Engineer: The surface this nanobody covers on the DUF4176 domain-containing protein from Allobaculum stercoricanis takes in the N-terminal loop, a strand with the loop after it, and one side of a helix.

The target: MKDFLPLGTIVTLKGGSKRVMIVGRLQQETNNQMIYDYSAVCWPEGMIDSKQVYLFNHEDLAMIWFIGYQDQEEFEVRASLERECSKLNRQSTSL

The starting nanobody: DVQLVESGGGLVQPGGSLRLSCAASESNFSRYFMAWYRQGPGEQRELVAVIDSRGITYYADSVKGRFTISRDNAKNMVYLLMSNLRPEDTAVYYCNRLSGGPWGQGTQVTVSS

Analyst: Numbering is sequential along each chain, with no antibody scheme. Every structure and change in binding here is computed, not measured. The binder's CDR1 faces target Q70, F75 and L5, CDR2 faces D3 and I64, and CDR3 follows F66 to Q70.

Engineer: Is the mutant with R54H and Y58N, both in CDR2, predicted to bind worse?

Analyst: No, better, and it becomes the best design so far. Position 54 trades a salt bridge with target E82 for a hydrogen bond to D3. Position 58 gives up its hydrogen bond to target H58 but bonds to the backbone of A62 and I64, still resting against I64. Either change could be responsible.

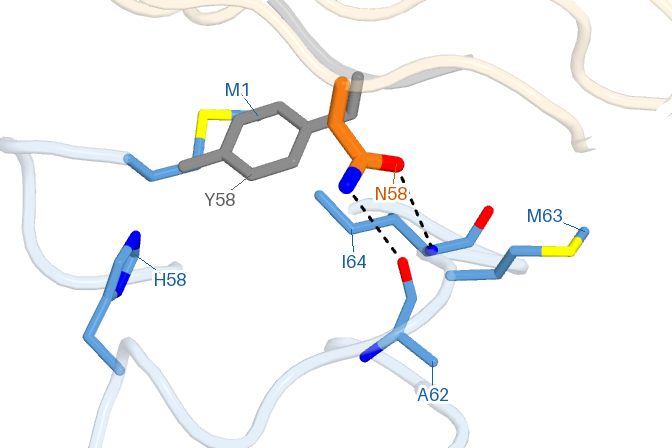
Y58N near target H58, A62 and I64, with the old side chain gray, the new one orange and the target's residues blue. Only one of the repeated predictions is pictured each time, with dashes for its possible hydrogen bonds; only those that persist from model to model count as bonds in the text.

Engineer: Does L98N in CDR3 strengthen the modelled hold on the target?

Analyst: Yes, and it is carried forward. Leucine lies against target Y69, whereas asparagine meets F66 and hydrogen-bonds to the I67 backbone. A short amide probably suits the exposed backbone of this loop.

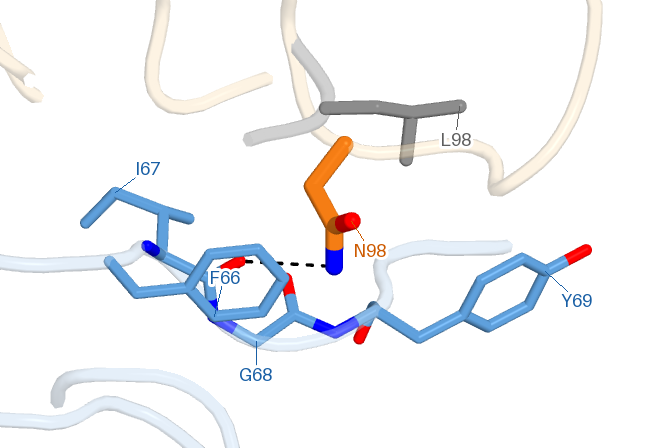
L98N beside target F66, I67 and Y69.

Engineer: Do S53Y and N98E represent a predicted improvement?

Analyst: No, a regression, so both are dropped. Y53 reaches target E82 but loses serine's hydrogen bonds to D3. E98 shifts to Y69 and, lacking a side-chain donor, forfeits the bond to the I67 backbone.

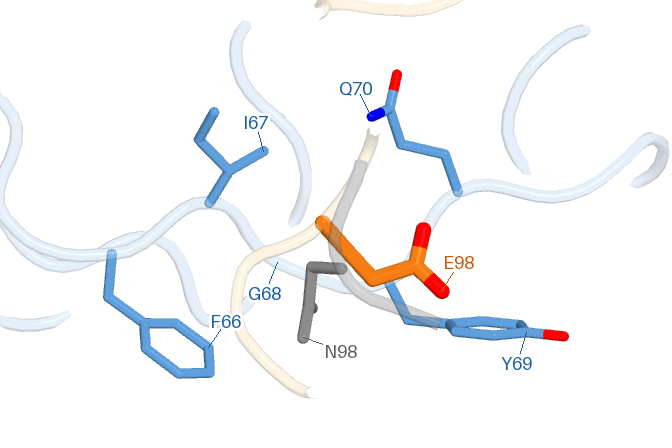
N98E with target F66, I67 and Y69.

Engineer: Is complex formation predicted to be favoured or disfavoured by F33M with N98I?

Analyst: Neither, and the best design so far stands. In CDR1, M33 covers less than phenylalanine but keeps target D3, L5 and P6, while I98 only grazes its loop. Binder D52 gains backbone bonds to target K2 and D3, so gains and losses may cancel.

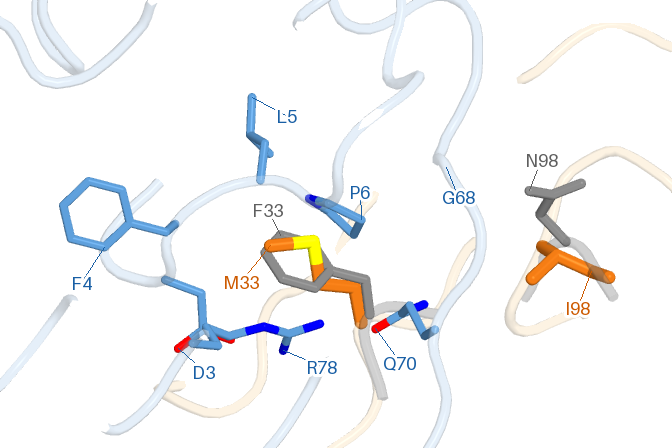
F33M and N98I among target D3, L5, P6 and Q70.

Engineer: Is predicted binding worse or better with R31W and N98Y?

Analyst: Worse, so neither stays. W31 adds contact with target Q72, and Y98 spreads over F66, G68 and Y69. That extra bulk apparently fails to make up for N98's hydrogen bond and binder Y32's contact with target F75, both lost.

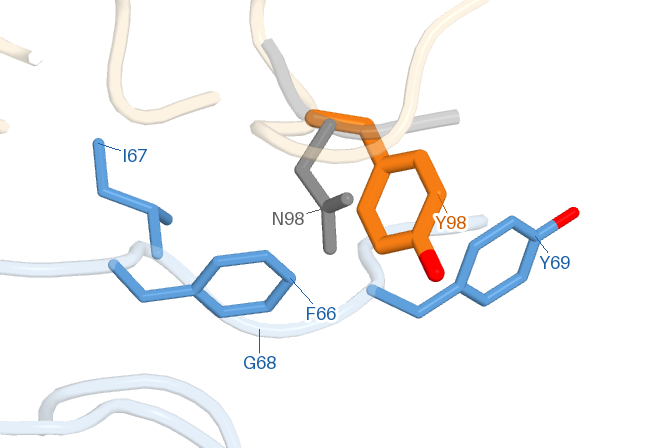
N98Y alongside target F66, G68 and Y69.

Engineer: Should we expect the mutant with S53N and N98I to bind worse?

Analyst: Yes, and it is set aside. N53 keeps its backbone bond to target D3 but not serine's side-chain bond. I98 rests on target Y69 with no bond to I67. Either loss could matter.

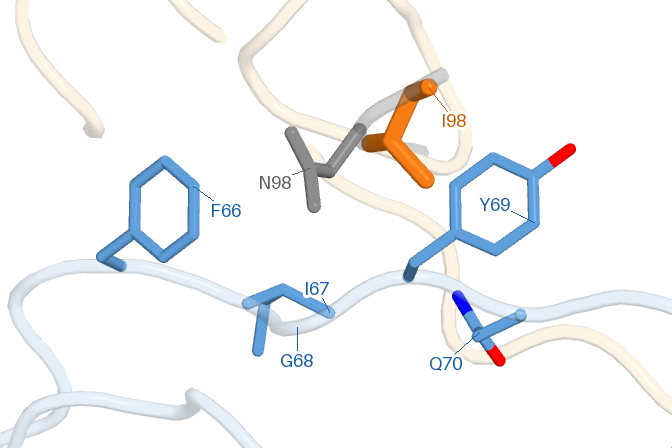
N98I near target I67 and Y69.

Engineer: Do H54D and N98L strengthen the computed grip?

Analyst: No, it weakens, and both are discarded. Histidine lies against target M1 and D3, while aspartate puts a negative charge near D3, probably repelling it. L98 returns to target Y69, undoing a change that helped by itself.

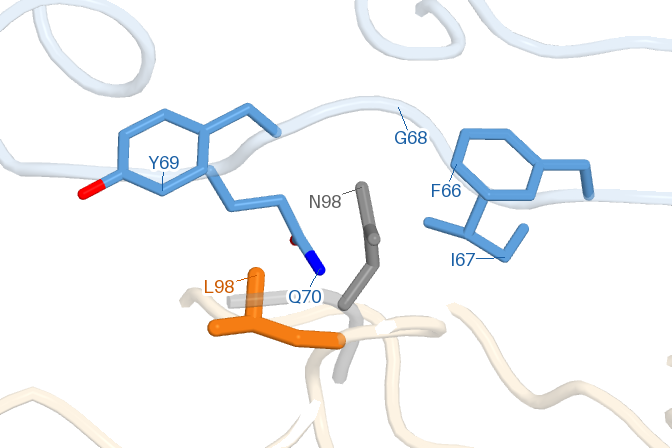
N98L next to target F66, I67 and Y69.

Engineer: Are R31Q and F33I an improvement in modelled binding?

Analyst: Yes, a large one, making this the best design so far. Q31 keeps arginine's contacts with target F75 and R78. I33 lets go of F4 and I67 but holds D3, L5, P6, Q70 and R78, and binder D52 gains backbone bonds to target K2 and D3. A compact branched side chain may seat better, though removing the charge at 31 could also help.

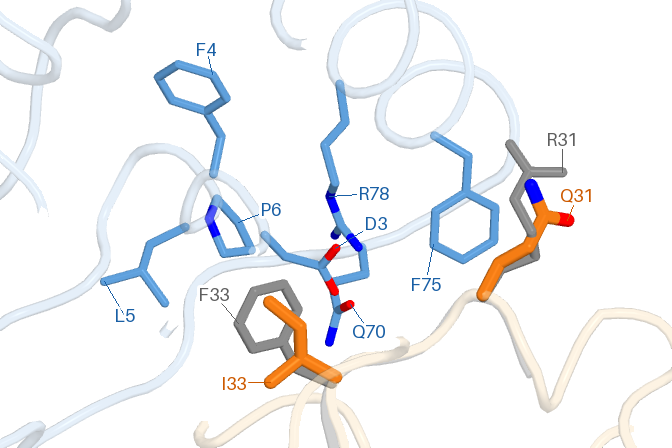
F33I and R31Q with target L5, P6, Q70, F75 and R78.

Engineer: Does I56H in CDR2 favour or disfavour the predicted complex?

Analyst: Neither, so isoleucine stays. Both touch target M1, and histidine adds K2. The tip of the target's chain may be too mobile to reward that contact.

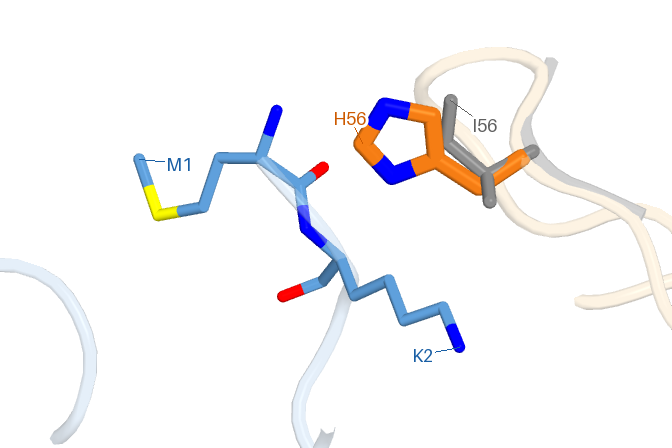
I56H beside target M1 and K2.

Engineer: Is computed binding worse or better with S99N in CDR3?

Analyst: Essentially unchanged, and serine is retained. Asparagine keeps target F66 but loses the hydrogen bonds to I67. Binder N98, which in the best design so far touches target Y69 and bonds to the Q70 backbone, loses both contacts. The contacts don't explain why this costs so little.

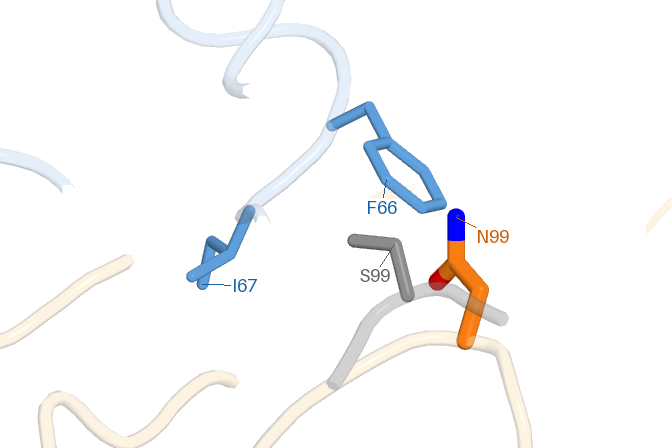
S99N against target F66 and I67.

Engineer: Is the H54R mutant predicted to bind worse?

Analyst: No, about equally, so histidine remains. Arginine replaces contact with target K2 and a hydrogen bond to D3 with salt bridges to D3 and E82. Either seems to suit this acidic patch, which suggests Y58N drove the earlier gain, although the surrounding design has since changed.

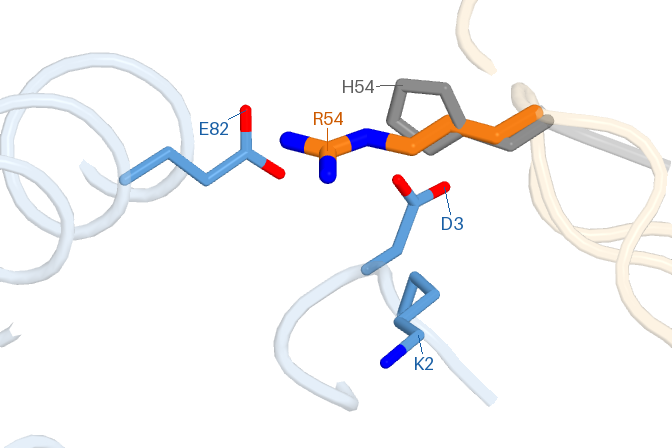
H54R with target K2, D3 and E82.

Engineer: Do Y32R and N98Y strengthen the predicted hold?

Analyst: No, it is far weaker, and the mutant is rejected. The changes remove a CDR1 ring lying on target Q70 and F75, and the amide bonded to the Q70 backbone. No reliable bound arrangement emerges, so the new contacts are unknown.

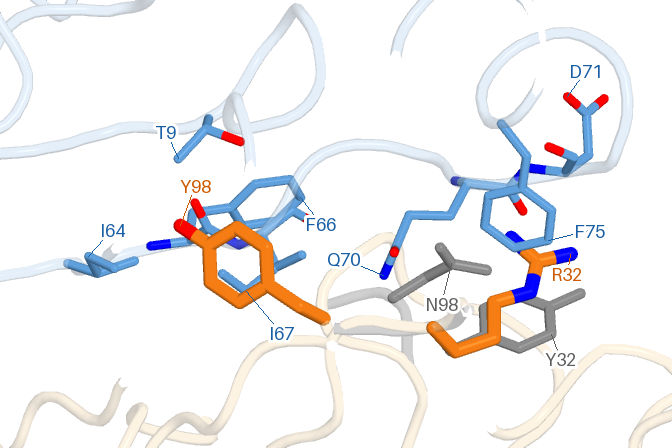
N98Y and Y32R laid onto the earlier design's pose, near target I67, Q70 and F75.

Engineer: Does V50P in CDR2 represent a predicted improvement?

Analyst: No, a large regression, so valine stays. Proline still touches target I64 and I67, but binder Q31, Y32 and I33 lose contacts with target R78, F75 and D3, respectively. Proline lacks a backbone NH and may distort the strand that supports neighbouring CDR1.

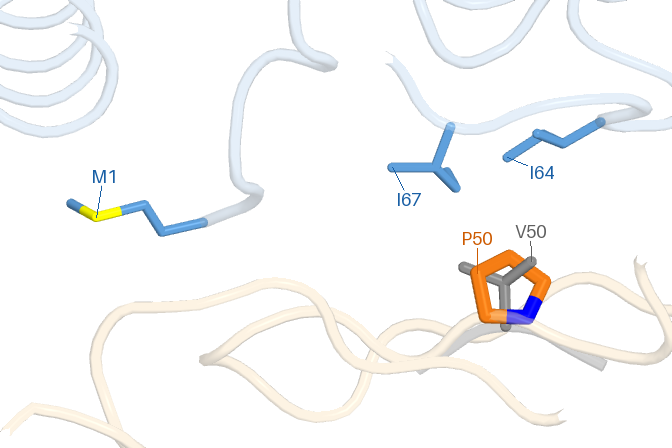
V50P facing target I64 and I67.

Engineer: Is the modelled complex favoured or disfavoured by Y32Q?

Analyst: Neither, and tyrosine is kept. Glutamine holds target F75 and releases Q70, which binder R97 now leans against. Binder N28 also loses its bond to target Q72. The ring appears dispensable.

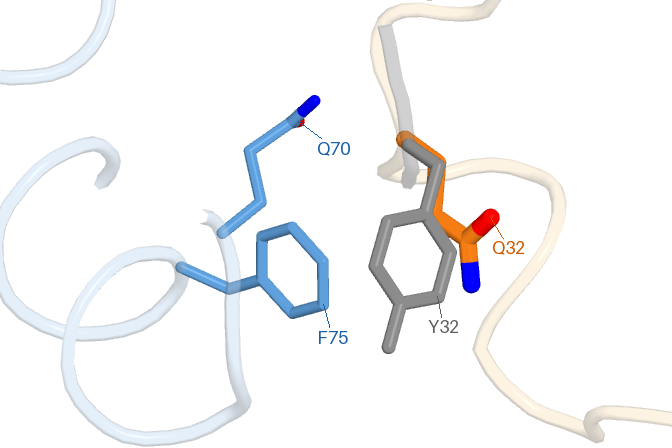
Y32Q by target Q70 and F75.

Engineer: Is expected binding worse or better with Q31G and Y32I?

Analyst: Worse, and neither is adopted. G31 keeps the backbone bond to target R78 but has no side chain for F75, and I32 touches F75 without Q70. Binder N28 and D52 lose hydrogen bonds too. Thinner cover on the helix is a plausible cause.

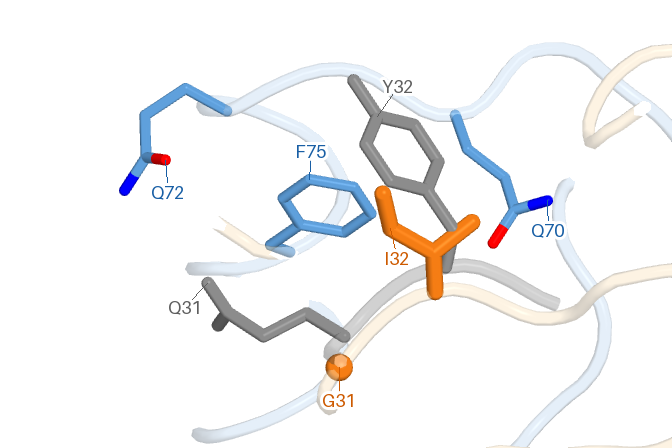
Q31G and Y32I near target Q70, Q72 and F75.

Engineer: Is the mutant with N28S and I33F, both in CDR1, going to bind worse in the prediction?

Analyst: Yes, so it is left behind. S28 loses the bond to target Q72 and hardly reaches F75. F33 regains F4 and I67, but binder D52 loses its hold on target M1 and K2. This fits a preference for isoleucine at 33 without isolating it.

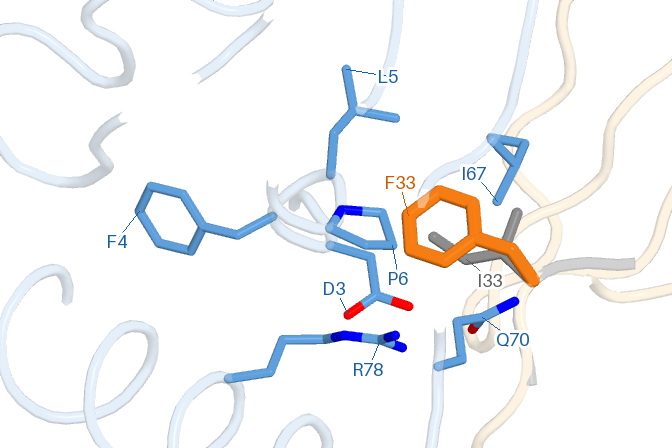
I33F among target F4, L5, P6, I67 and Q70.

Engineer: Do H54D and N98V strengthen modelled binding?

Analyst: No, it weakens greatly, and both go. H54's bond to target D3 and N98's bond to the Q70 backbone are given up, and the complex cannot be placed with confidence. Repulsion from D3 and valine's inability to hydrogen-bond through its side chain are possible causes.

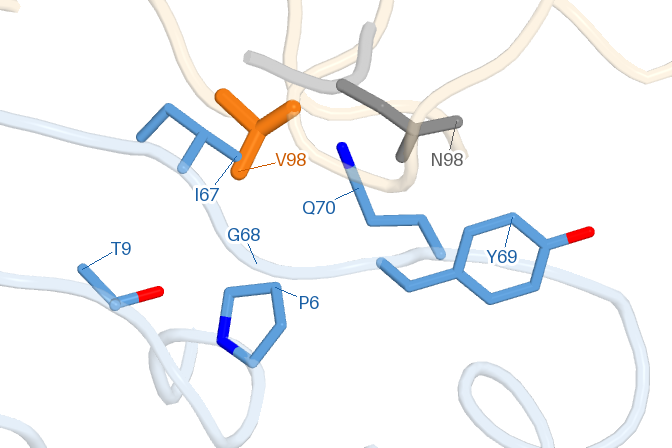
N98V laid onto the earlier design's pose, near target I67, Y69 and Q70.

Engineer: Are D52R and R97Q a predicted improvement?

Analyst: No, a regression, so they aren't kept. R52 removes a like charge near target D3 and reaches L5 and H58, but gives up M1 and the K2 backbone bond. Q97 preserves the backbone bond to target Q70. Fit may outweigh charge at 52, though losing arginine at 97 could contribute.

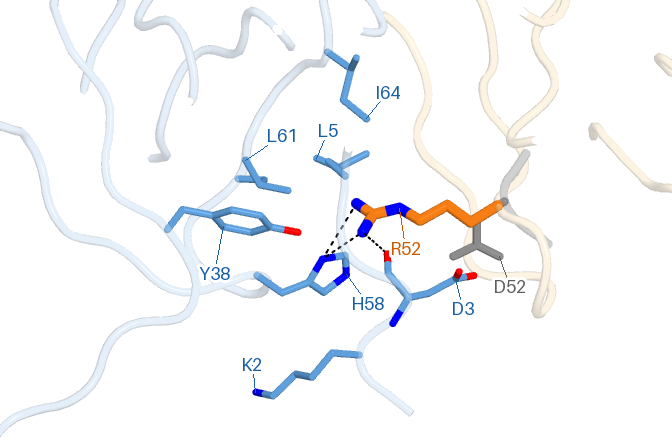
D52R with target K2, D3, L5 and H58.

Engineer: Which design comes out best overall?

Analyst: The one carrying R31Q, F33I, R54H, Y58N and L98N, predicted to bind far better than the start, with a confidently modelled interface.

Its sequence: DVQLVESGGGLVQPGGSLRLSCAASESNFSQYIMAWYRQGPGEQRELVAVIDSHGITNYADSVKGRFTISRDNAKNMVYLLMSNLRPEDTAVYYCNRNSGGPWGQGTQVTVSS

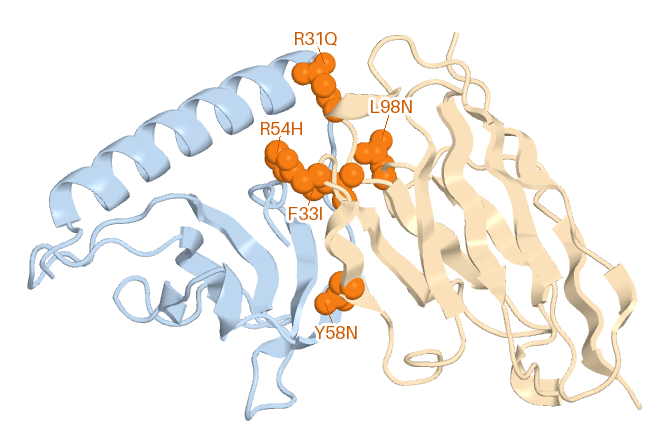
The whole final complex, with the target pale blue, the binder pale orange and side chains that differ from the start as orange spheres.

Engineer: What does this target want from a binder?

Analyst: The predictions favour short polar side chains that reach its backbone: asparagine at binder 98 for the I67 to Q70 loop and, less certainly, at 58 for A62 and I64. They favour compact hydrophobic residues between those sites and the N-terminal loop, with valine at 50 against target I64 and I67, and probably isoleucine at 33 against L5 and P6. Around target D3, the preferred set is D52, S53 and histidine or arginine at 54. Binder N28, Q31 and Y32 cover target F75, with glutamine also tolerated at 32, while 56 and 99 each accept the one alternative tried.

The predictions argue against proline at 50 and leucine at 98. From paired changes only, they also discourage aspartate at 54, aromatic or acidic residues at 98, and trimming the side chains over F75. Touching more of this target does not by itself improve predicted binding.